User: How does this nanobody sit on its target, a bacterial CRM domain-containing protein?

Target: MLDSKSRSFLTGLASTIPAGIHLGKQGPTEALAVQLATLLERHELVKLKFVDFKDDKKTIAADLSVATASELVRVIGNMAIFYKKNPDPDKRTIRLP

Starting nanobody: QVQLVESGGGSVQAGGSLRLSCAASGSTSSIFFMGWYRQAPGKQRELVAAILFPSLTNYADFVKGRFTISRDNAKNTVYLQMNSLKPEDTAVYYCKALVDSSGGSGRFKTYWGQGTQVTVSS

Predicted starting complex, target first:
Amino acid sequence: MLDSKSRSFLTGLASTIPAGIHLGKQGPTEALAVQLATLLERHELVKLKFVDFKDDKKTIAADLSVATASELVRVIGNMAIFYKKNPDPDKRTIRLP
Amino acid sequence: QVQLVESGGGSVQAGGSLRLSCAASGSTSSIFFMGWYRQAPGKQRELVAAILFPSLTNYADFVKGRFTISRDNAKNTVYLQMNSLKPEDTAVYYCKALVDSSGGSGRFKTYWGQGTQVTVSS
């Protein structure tokens, strides 16, 4: 579970990156969740853009974080920020404060 | 609309097993996610296990291989097989589903069951 200092730090980092994945009319499918998990393994911090279902973004993002075993950092505008540190310490790229 | 009914709760000695069921009825072809959550007295509701349909599963860390979530492909039912039960597993267990109510933006709905009591004695 991320503390508020870590959430603020990760939100700041996420402001400098583009969305790596988009959620469209097909919704939060298994294929989307696997894609998100793959991006998290490579980058540890991923921004998802809601192209559809904008009124449900917090509910969907929470369940996607559960499904991918990741932390939902924040939902800002139509973006959801996900974080998962790499289980291999040698592959970690983000140092939390 | 979807209704969720949990069953299989009860009392068991530590080390024992229980199998919970959550049967979904109604407009169930649009379920994207089902999960088991639990709430002990004085504590917040917490994730136990989840499945994003059709097959992507995840478990809370405290489960440590003791519980298994599964889905019956022929029925709209998910199960939680609970083995090696401990007194700290005592809680009300709730089923949750995320359902696309279809047609337009902002139409995903969360449904909760009524809960089933699990009591594990020392």

Advisor: It lies across target helices and adjoining loops. Numbering each chain sequentially, its CDR2 meets target Glu30, Ala33 and Ala67, its CDR1 touches Pro28, Asp63 and Val66, and its CDR3 reaches Asp56, Ile60 and Asp63. All structures and outcomes here are model predictions, untested by experiment.

User: I'm worried that changing the nanobody's Phe33 to Tyr, against target Asp63 and Val66, might wreck binding. Should I be?

Advisor: Yes, binding is predicted to worsen greatly. No reliable pose emerges, leaving the cause unclear.

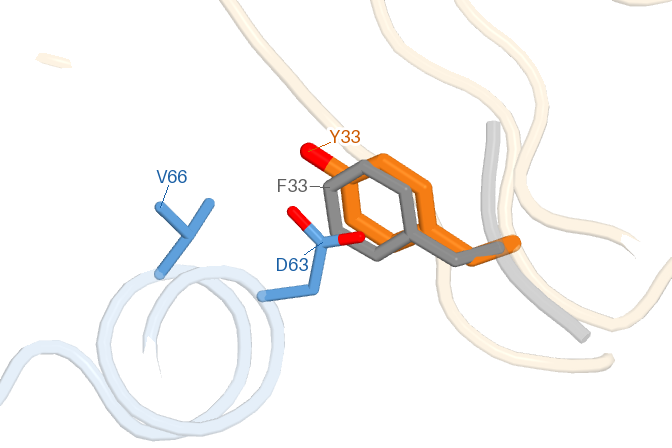
Phe33 to Tyr is overlaid on the parent's pose near Asp63 and Val66, with the old side chain gray, the new orange and target residues blue. Here and below, any dashes link polar atoms that lie close in one sampled model; the text follows the consensus of the predictions, so the two can differ.

User: Phe32 rests on target Pro28. Is Phe32 to Trp bad news?

Advisor: Yes, predicted binding falls. The larger ring also covers target Gly27 and Thr29, but binder Leu52 loses target Ala33, suggesting that the bulk disturbs nearby packing.

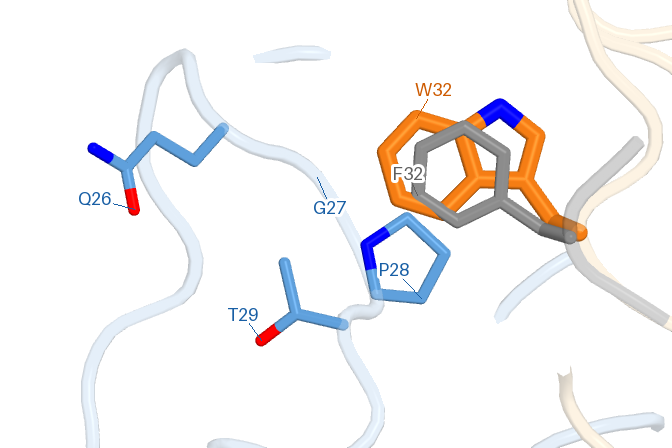
Phe32 to Trp is shown beside target Gly27, Pro28 and Thr29.

User: Do Ser30 to Arg, Leu56 to Val and Phe108 to Tyr together weaken or strengthen the grip?

Advisor: Ser30 has no steady partner, Leu56 touches target Glu30 and Ala67, and Phe108 meets target Pro28, Phe53, Asp56 and Ile60. The modelled grip weakens. Arg30 stays free, Val56 grazes Ala67 and Tyr108 keeps only Pro28, so lost packing may be responsible.

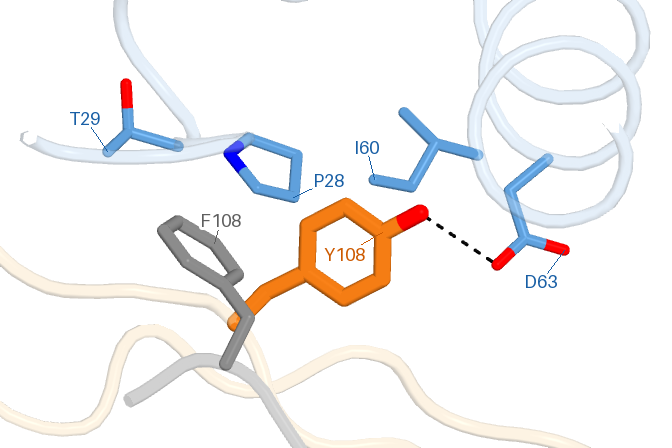
Phe108 to Tyr is shown near target Pro28 and Ile60, with the parent overlaid on the mutant's pose.

User: Ser55 hydrogen-bonds to target Glu30 through both backbone and side chain. Is Ser55 to Thr worth pursuing?

Advisor: No, it is predicted to bind worse. The backbone bond disappears, perhaps because the added methyl shifts CDR2.

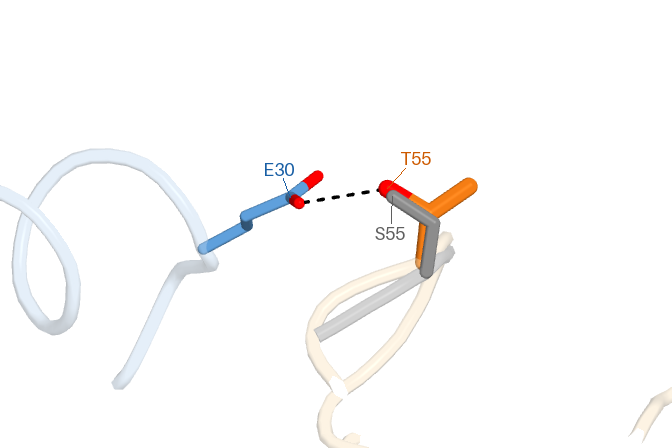
Ser55 to Thr is shown beside target Glu30.

User: Does combining Phe33 to Tyr, Phe53 to Thr and Phe108 to Tyr leave binding intact?

Advisor: Binder Phe53 only brushes target Glu30, while Phe33 and Phe108 pack as described. Predicted binding improves, making this mutant the parent. In a shifted pose, Tyr33 meets target Val66 and Ala67, Thr53 grazes Val34, and Tyr108 lies against Pro28, Thr59 and Ile60 while hydrogen-bonding to Asp63. Tyr33 fares badly alone, so the edits seem to depend on one another.

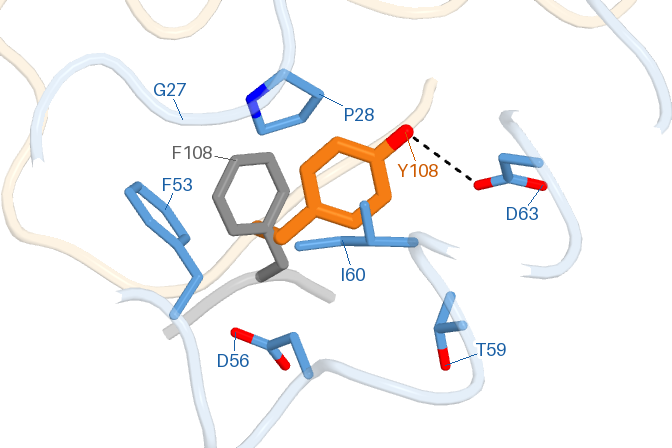
Phe108 to Tyr is shown among target Pro28, Thr59, Ile60 and Asp63.

User: Tell me plainly whether Leu52 to Ile, Asn58 to Leu and Ser102 to Asp help or harm.

Advisor: Leu52 touches target Ala33 and Val34, Asn58 bonds to the target's Val66 backbone and touches Ala69, and Ser102 skims target Gln26. Together the edits harm predicted binding severely, leaving no dependable pose. Leucine cannot make the asparagine's side-chain bond, but no single edit can be blamed.

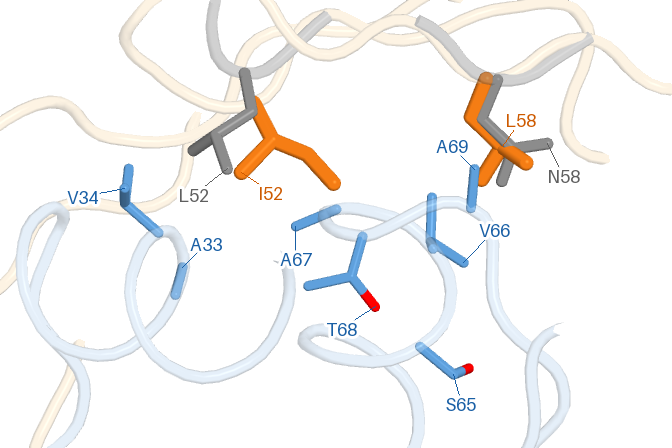
Asn58 to Leu and Leu52 to Ile are overlaid on the parent's pose near target Ala33, Val34 and Val66.

User: Should I worry about Leu52 to Met, at that same Ala33 and Val34 patch?

Advisor: Yes, computed binding drops sharply. Met52 trades target Val34 for Glu30, while binder Tyr33 and Leu56 lose target Ala67 and Thr68, respectively. The longer chain may unsettle its neighbours.

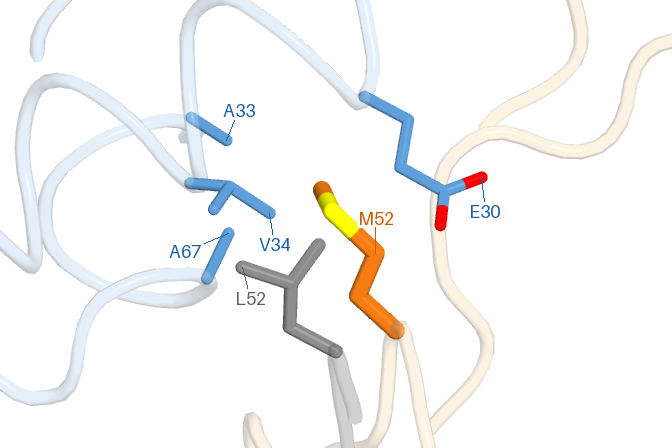
Leu52 to Met is shown with target Glu30, Ala33 and Val34.

User: Leu56 now touches target Thr68, and Tyr108 bonds to target Asp63. Is Leu56 to Val with Tyr108 to Arg bad news?

Advisor: Yes, very bad for predicted binding. Val56 touches target Ala37 and Thr68, and Arg108 forms a salt bridge with Asp63 but loses Thr59. Charge may be a poor substitute for the ring, though neither edit is isolated.

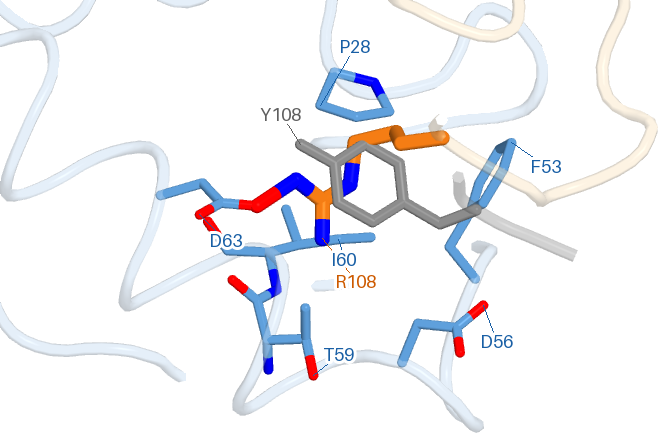
Tyr108 to Arg is shown with target Pro28, Ile60 and Asp63.

User: Do Tyr33 to Lys, Asn58 to Tyr and Ser101 to Val loosen or tighten the grip?

Advisor: Tyr33 and Asn58 hold the helix end around target Val66, and Ser101 touches target Phe53. The predicted grip loosens drastically. Without a trustworthy pose, disruption at that helix end is only a guess.

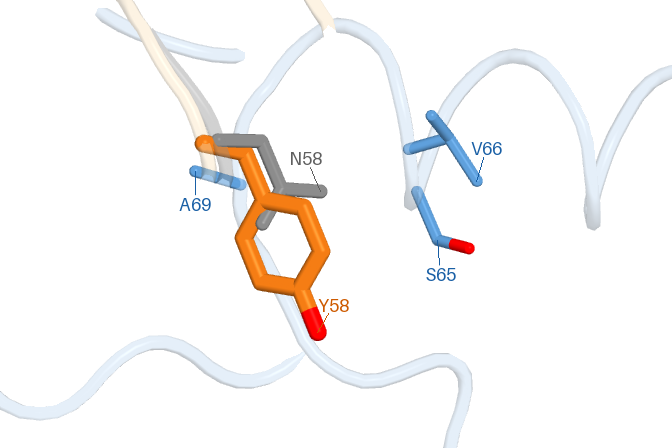
Asn58 to Tyr is overlaid on the parent's pose near target Val66 and Ala69.

User: Is Leu52 to Ile alone, beside target Ala33 and Val34, worth pursuing?

Advisor: Yes, it is predicted to bind better and becomes the parent. Ile52 meets target Glu30, Ala33 and Ala67, and binder Phe32 gains target Leu64, although Tyr108 loses its Asp63 bond. Branching nearer the backbone may fit better between these helices.

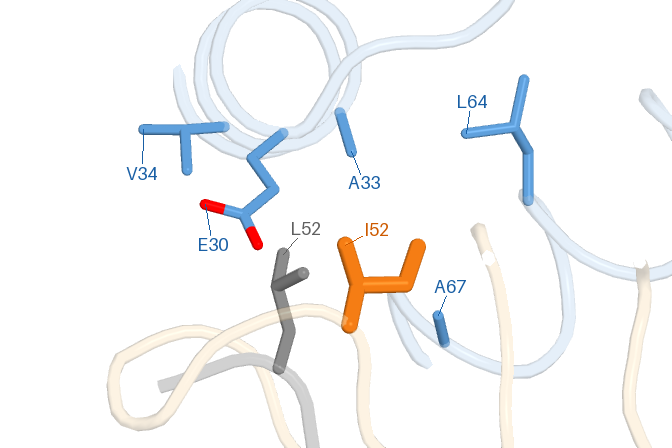
Leu52 to Ile is shown among target Glu30, Ala33 and Ala67.

User: Ser55 now just grazes target Val34. Does Ser55 to Ala leave binding intact?

Advisor: No, it impairs modelled binding. Ala55 has no steady partner, but losing so faint a contact hardly explains the decline.

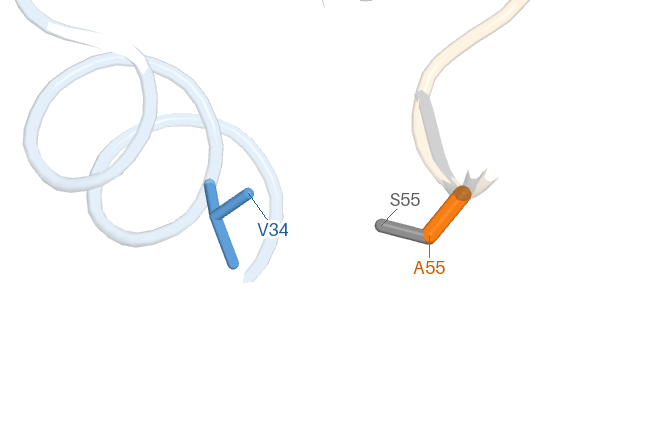
Ser55 to Ala is shown near target Val34.

User: Does Leu56 to Val with Gly106 to Pro help or harm?

Advisor: Leu56 touches target Ala33, Ala67 and Thr68, while Gly106 skims target Phe53 and Asp56. The pair helps predicted binding and joins the parent. Val56 adds target Val34, Pro106 meets target Asp55, and binder Asn73 and Arg107 gain hydrogen bonds to target Glu30 and Asp56, respectively. Valine may nestle better while proline stiffens CDR3, but their contributions cannot be separated.

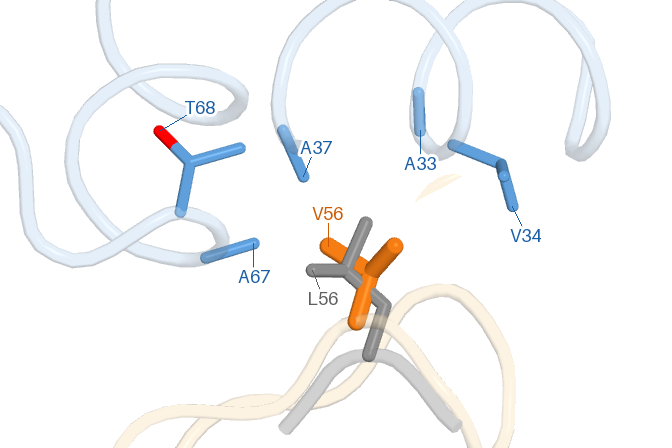
Leu56 to Val is shown among target Ala33, Val34, Ala67 and Thr68.

User: Should Ser30 to Arg, Asp100 to Leu and Ser105 to Arg worry me?

Advisor: Of these, only Ser105 has a steady contact, a hydrogen bond to target Asp55. Binding is predicted to worsen. Arg30 bonds to the target backbone at Gln26 and Pro28, and Leu100 meets target Pro28 and Phe53, but Arg105 loses Asp55, which may outweigh those gains.

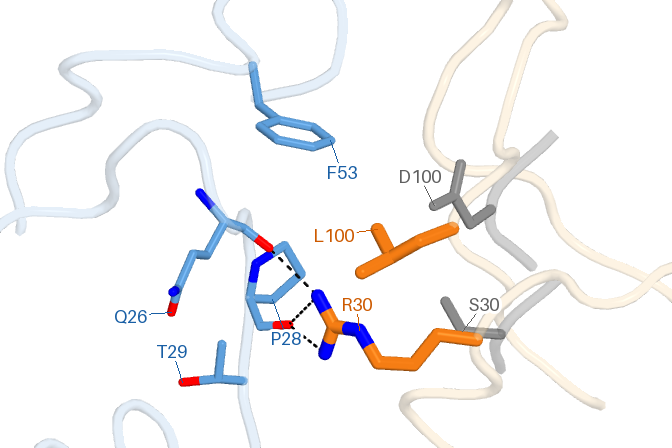
Ser30 to Arg and Asp100 to Leu are shown near target Gln26, Pro28 and Phe53.

User: Are Val56 to Leu, Lys96 to His and Arg107 to Asp bad news?

Advisor: Val56 spans two target helices, Lys96 salt-bridges to target Asp63, and Arg107 holds target Phe53 and Asp56. The predicted binding loss is large. Leu56 shifts toward target Ala37, while His96 and Asp107 scarcely reach their partners. Removing positive charge probably suits this acidic surface poorly.

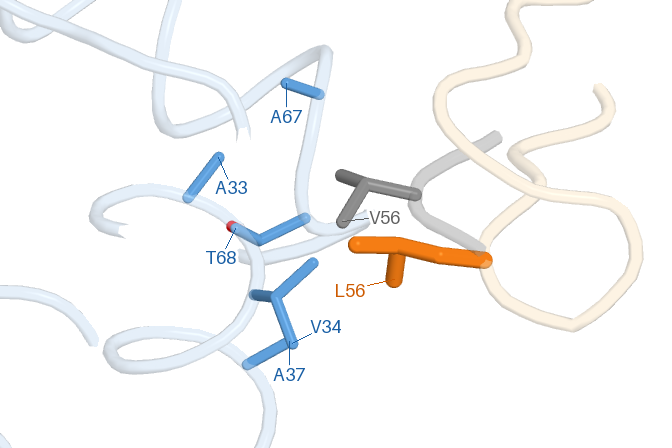
Val56 to Leu is shown with target Val34, Ala37 and Ala67.

User: Do Lys96 to Met, Leu98 to Ile and Pro106 to Ala weaken or strengthen the grip?

Advisor: Lys96 pairs with target Asp63, Leu98 covers target Thr59, Ile60 and Asp63, and Pro106 touches target Asp55. The modelled grip weakens greatly, with no credible pose. Methionine cannot form the salt bridge, which is one possible cause.

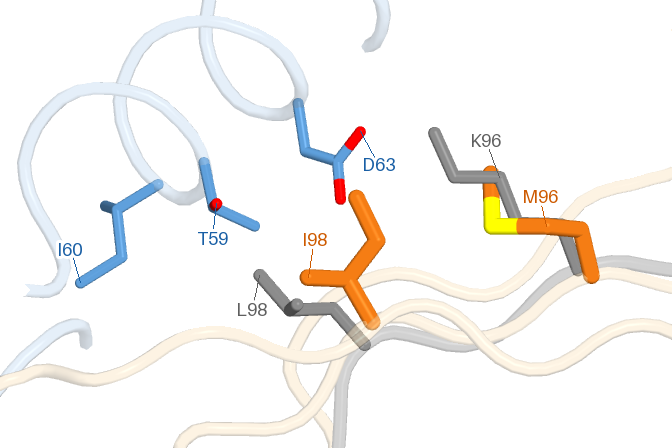
Leu98 to Ile and Lys96 to Met are overlaid on the parent's pose near target Thr59, Ile60 and Asp63.

User: Is Leu98 to Val alone, on that same stretch of helix, worth pursuing?

Advisor: No, it is expected to bind far worse. Val98 only brushes target Asp63, and binder Arg107 and Tyr108 lose their backbone bonds to target Asp56. Valine seems too short to seat CDR3.

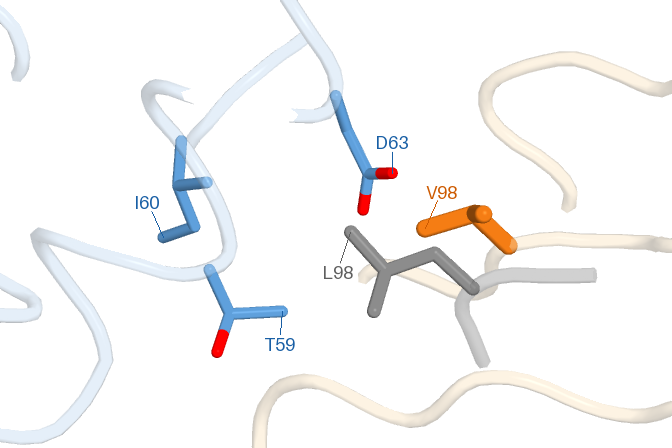
Leu98 to Val is shown facing target Thr59, Ile60 and Asp63.

User: Do Ser30 to Arg, Leu98 to Asn and Ser101 to Arg leave binding intact?

Advisor: Neither serine has a steady partner, and Leu98 packs as before. Predicted binding is essentially untouched, so the parent stays. Asn98 and Tyr108 hydrogen-bond to target Asp63, Arg30 bonds to target Gln26, and Arg101 remains free. These polar contacts may offset the lost leucine packing.

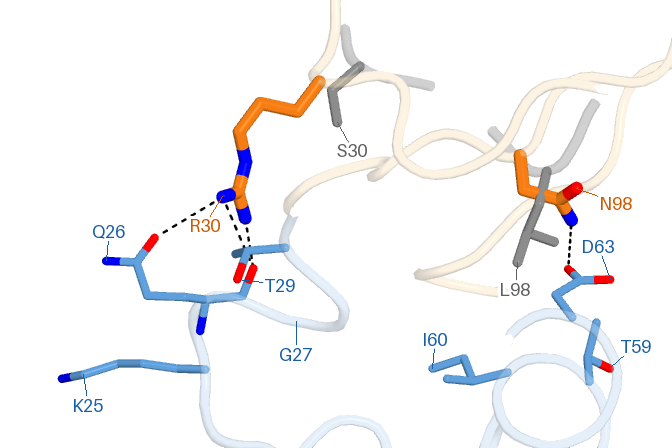
Leu98 to Asn and Ser30 to Arg are shown with target Asp63 and Gln26.

User: Which design comes out best, and what does this target want?

Advisor: The best, predicted to bind far better than the start, carries Tyr33, Ile52, Thr53, Val56, Pro106 and Tyr108: QVQLVESGGGSVQAGGSLRLSCAASGSTSSIFYMGWYRQAPGKQRELVAAIITPSVTNYADFVKGRFTISRDNAKNTVYLQMNSLKPEDTAVYYCKALVDSSGGSPRYKTYWGQGTQVTVSS

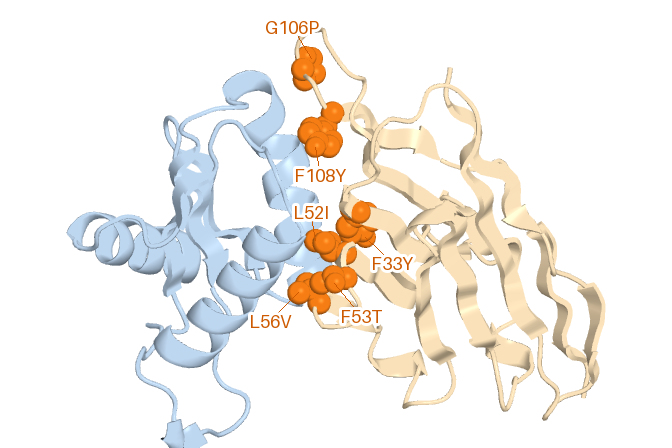
The final complex shows the target in pale blue and the binder in pale orange, with changed side chains as orange spheres.

The predictions favor compact, branched side chains at binder positions 52 and 56, between target Ala33 and Ala67. They favor aromatic rings at binder 32 and 108 against target Pro28, and at binder 33 against target Val66, whose backbone bonds to binder Asn58. Along the acidic helix, they favor binder Lys96 pairing with Asp63, a side chain at 98 that reaches the helix, and CDR3 backbone bonds to target Asp56.

In the parents tried, they disfavor Trp32, Met52, Val98, and Thr or Ala replacing Ser55. Removing Asn58, Lys96 or Arg107 also looks risky, though that evidence comes only from combined edits. Context matters throughout, since Tyr33 and Val56 each appear in both predicted gains and losses.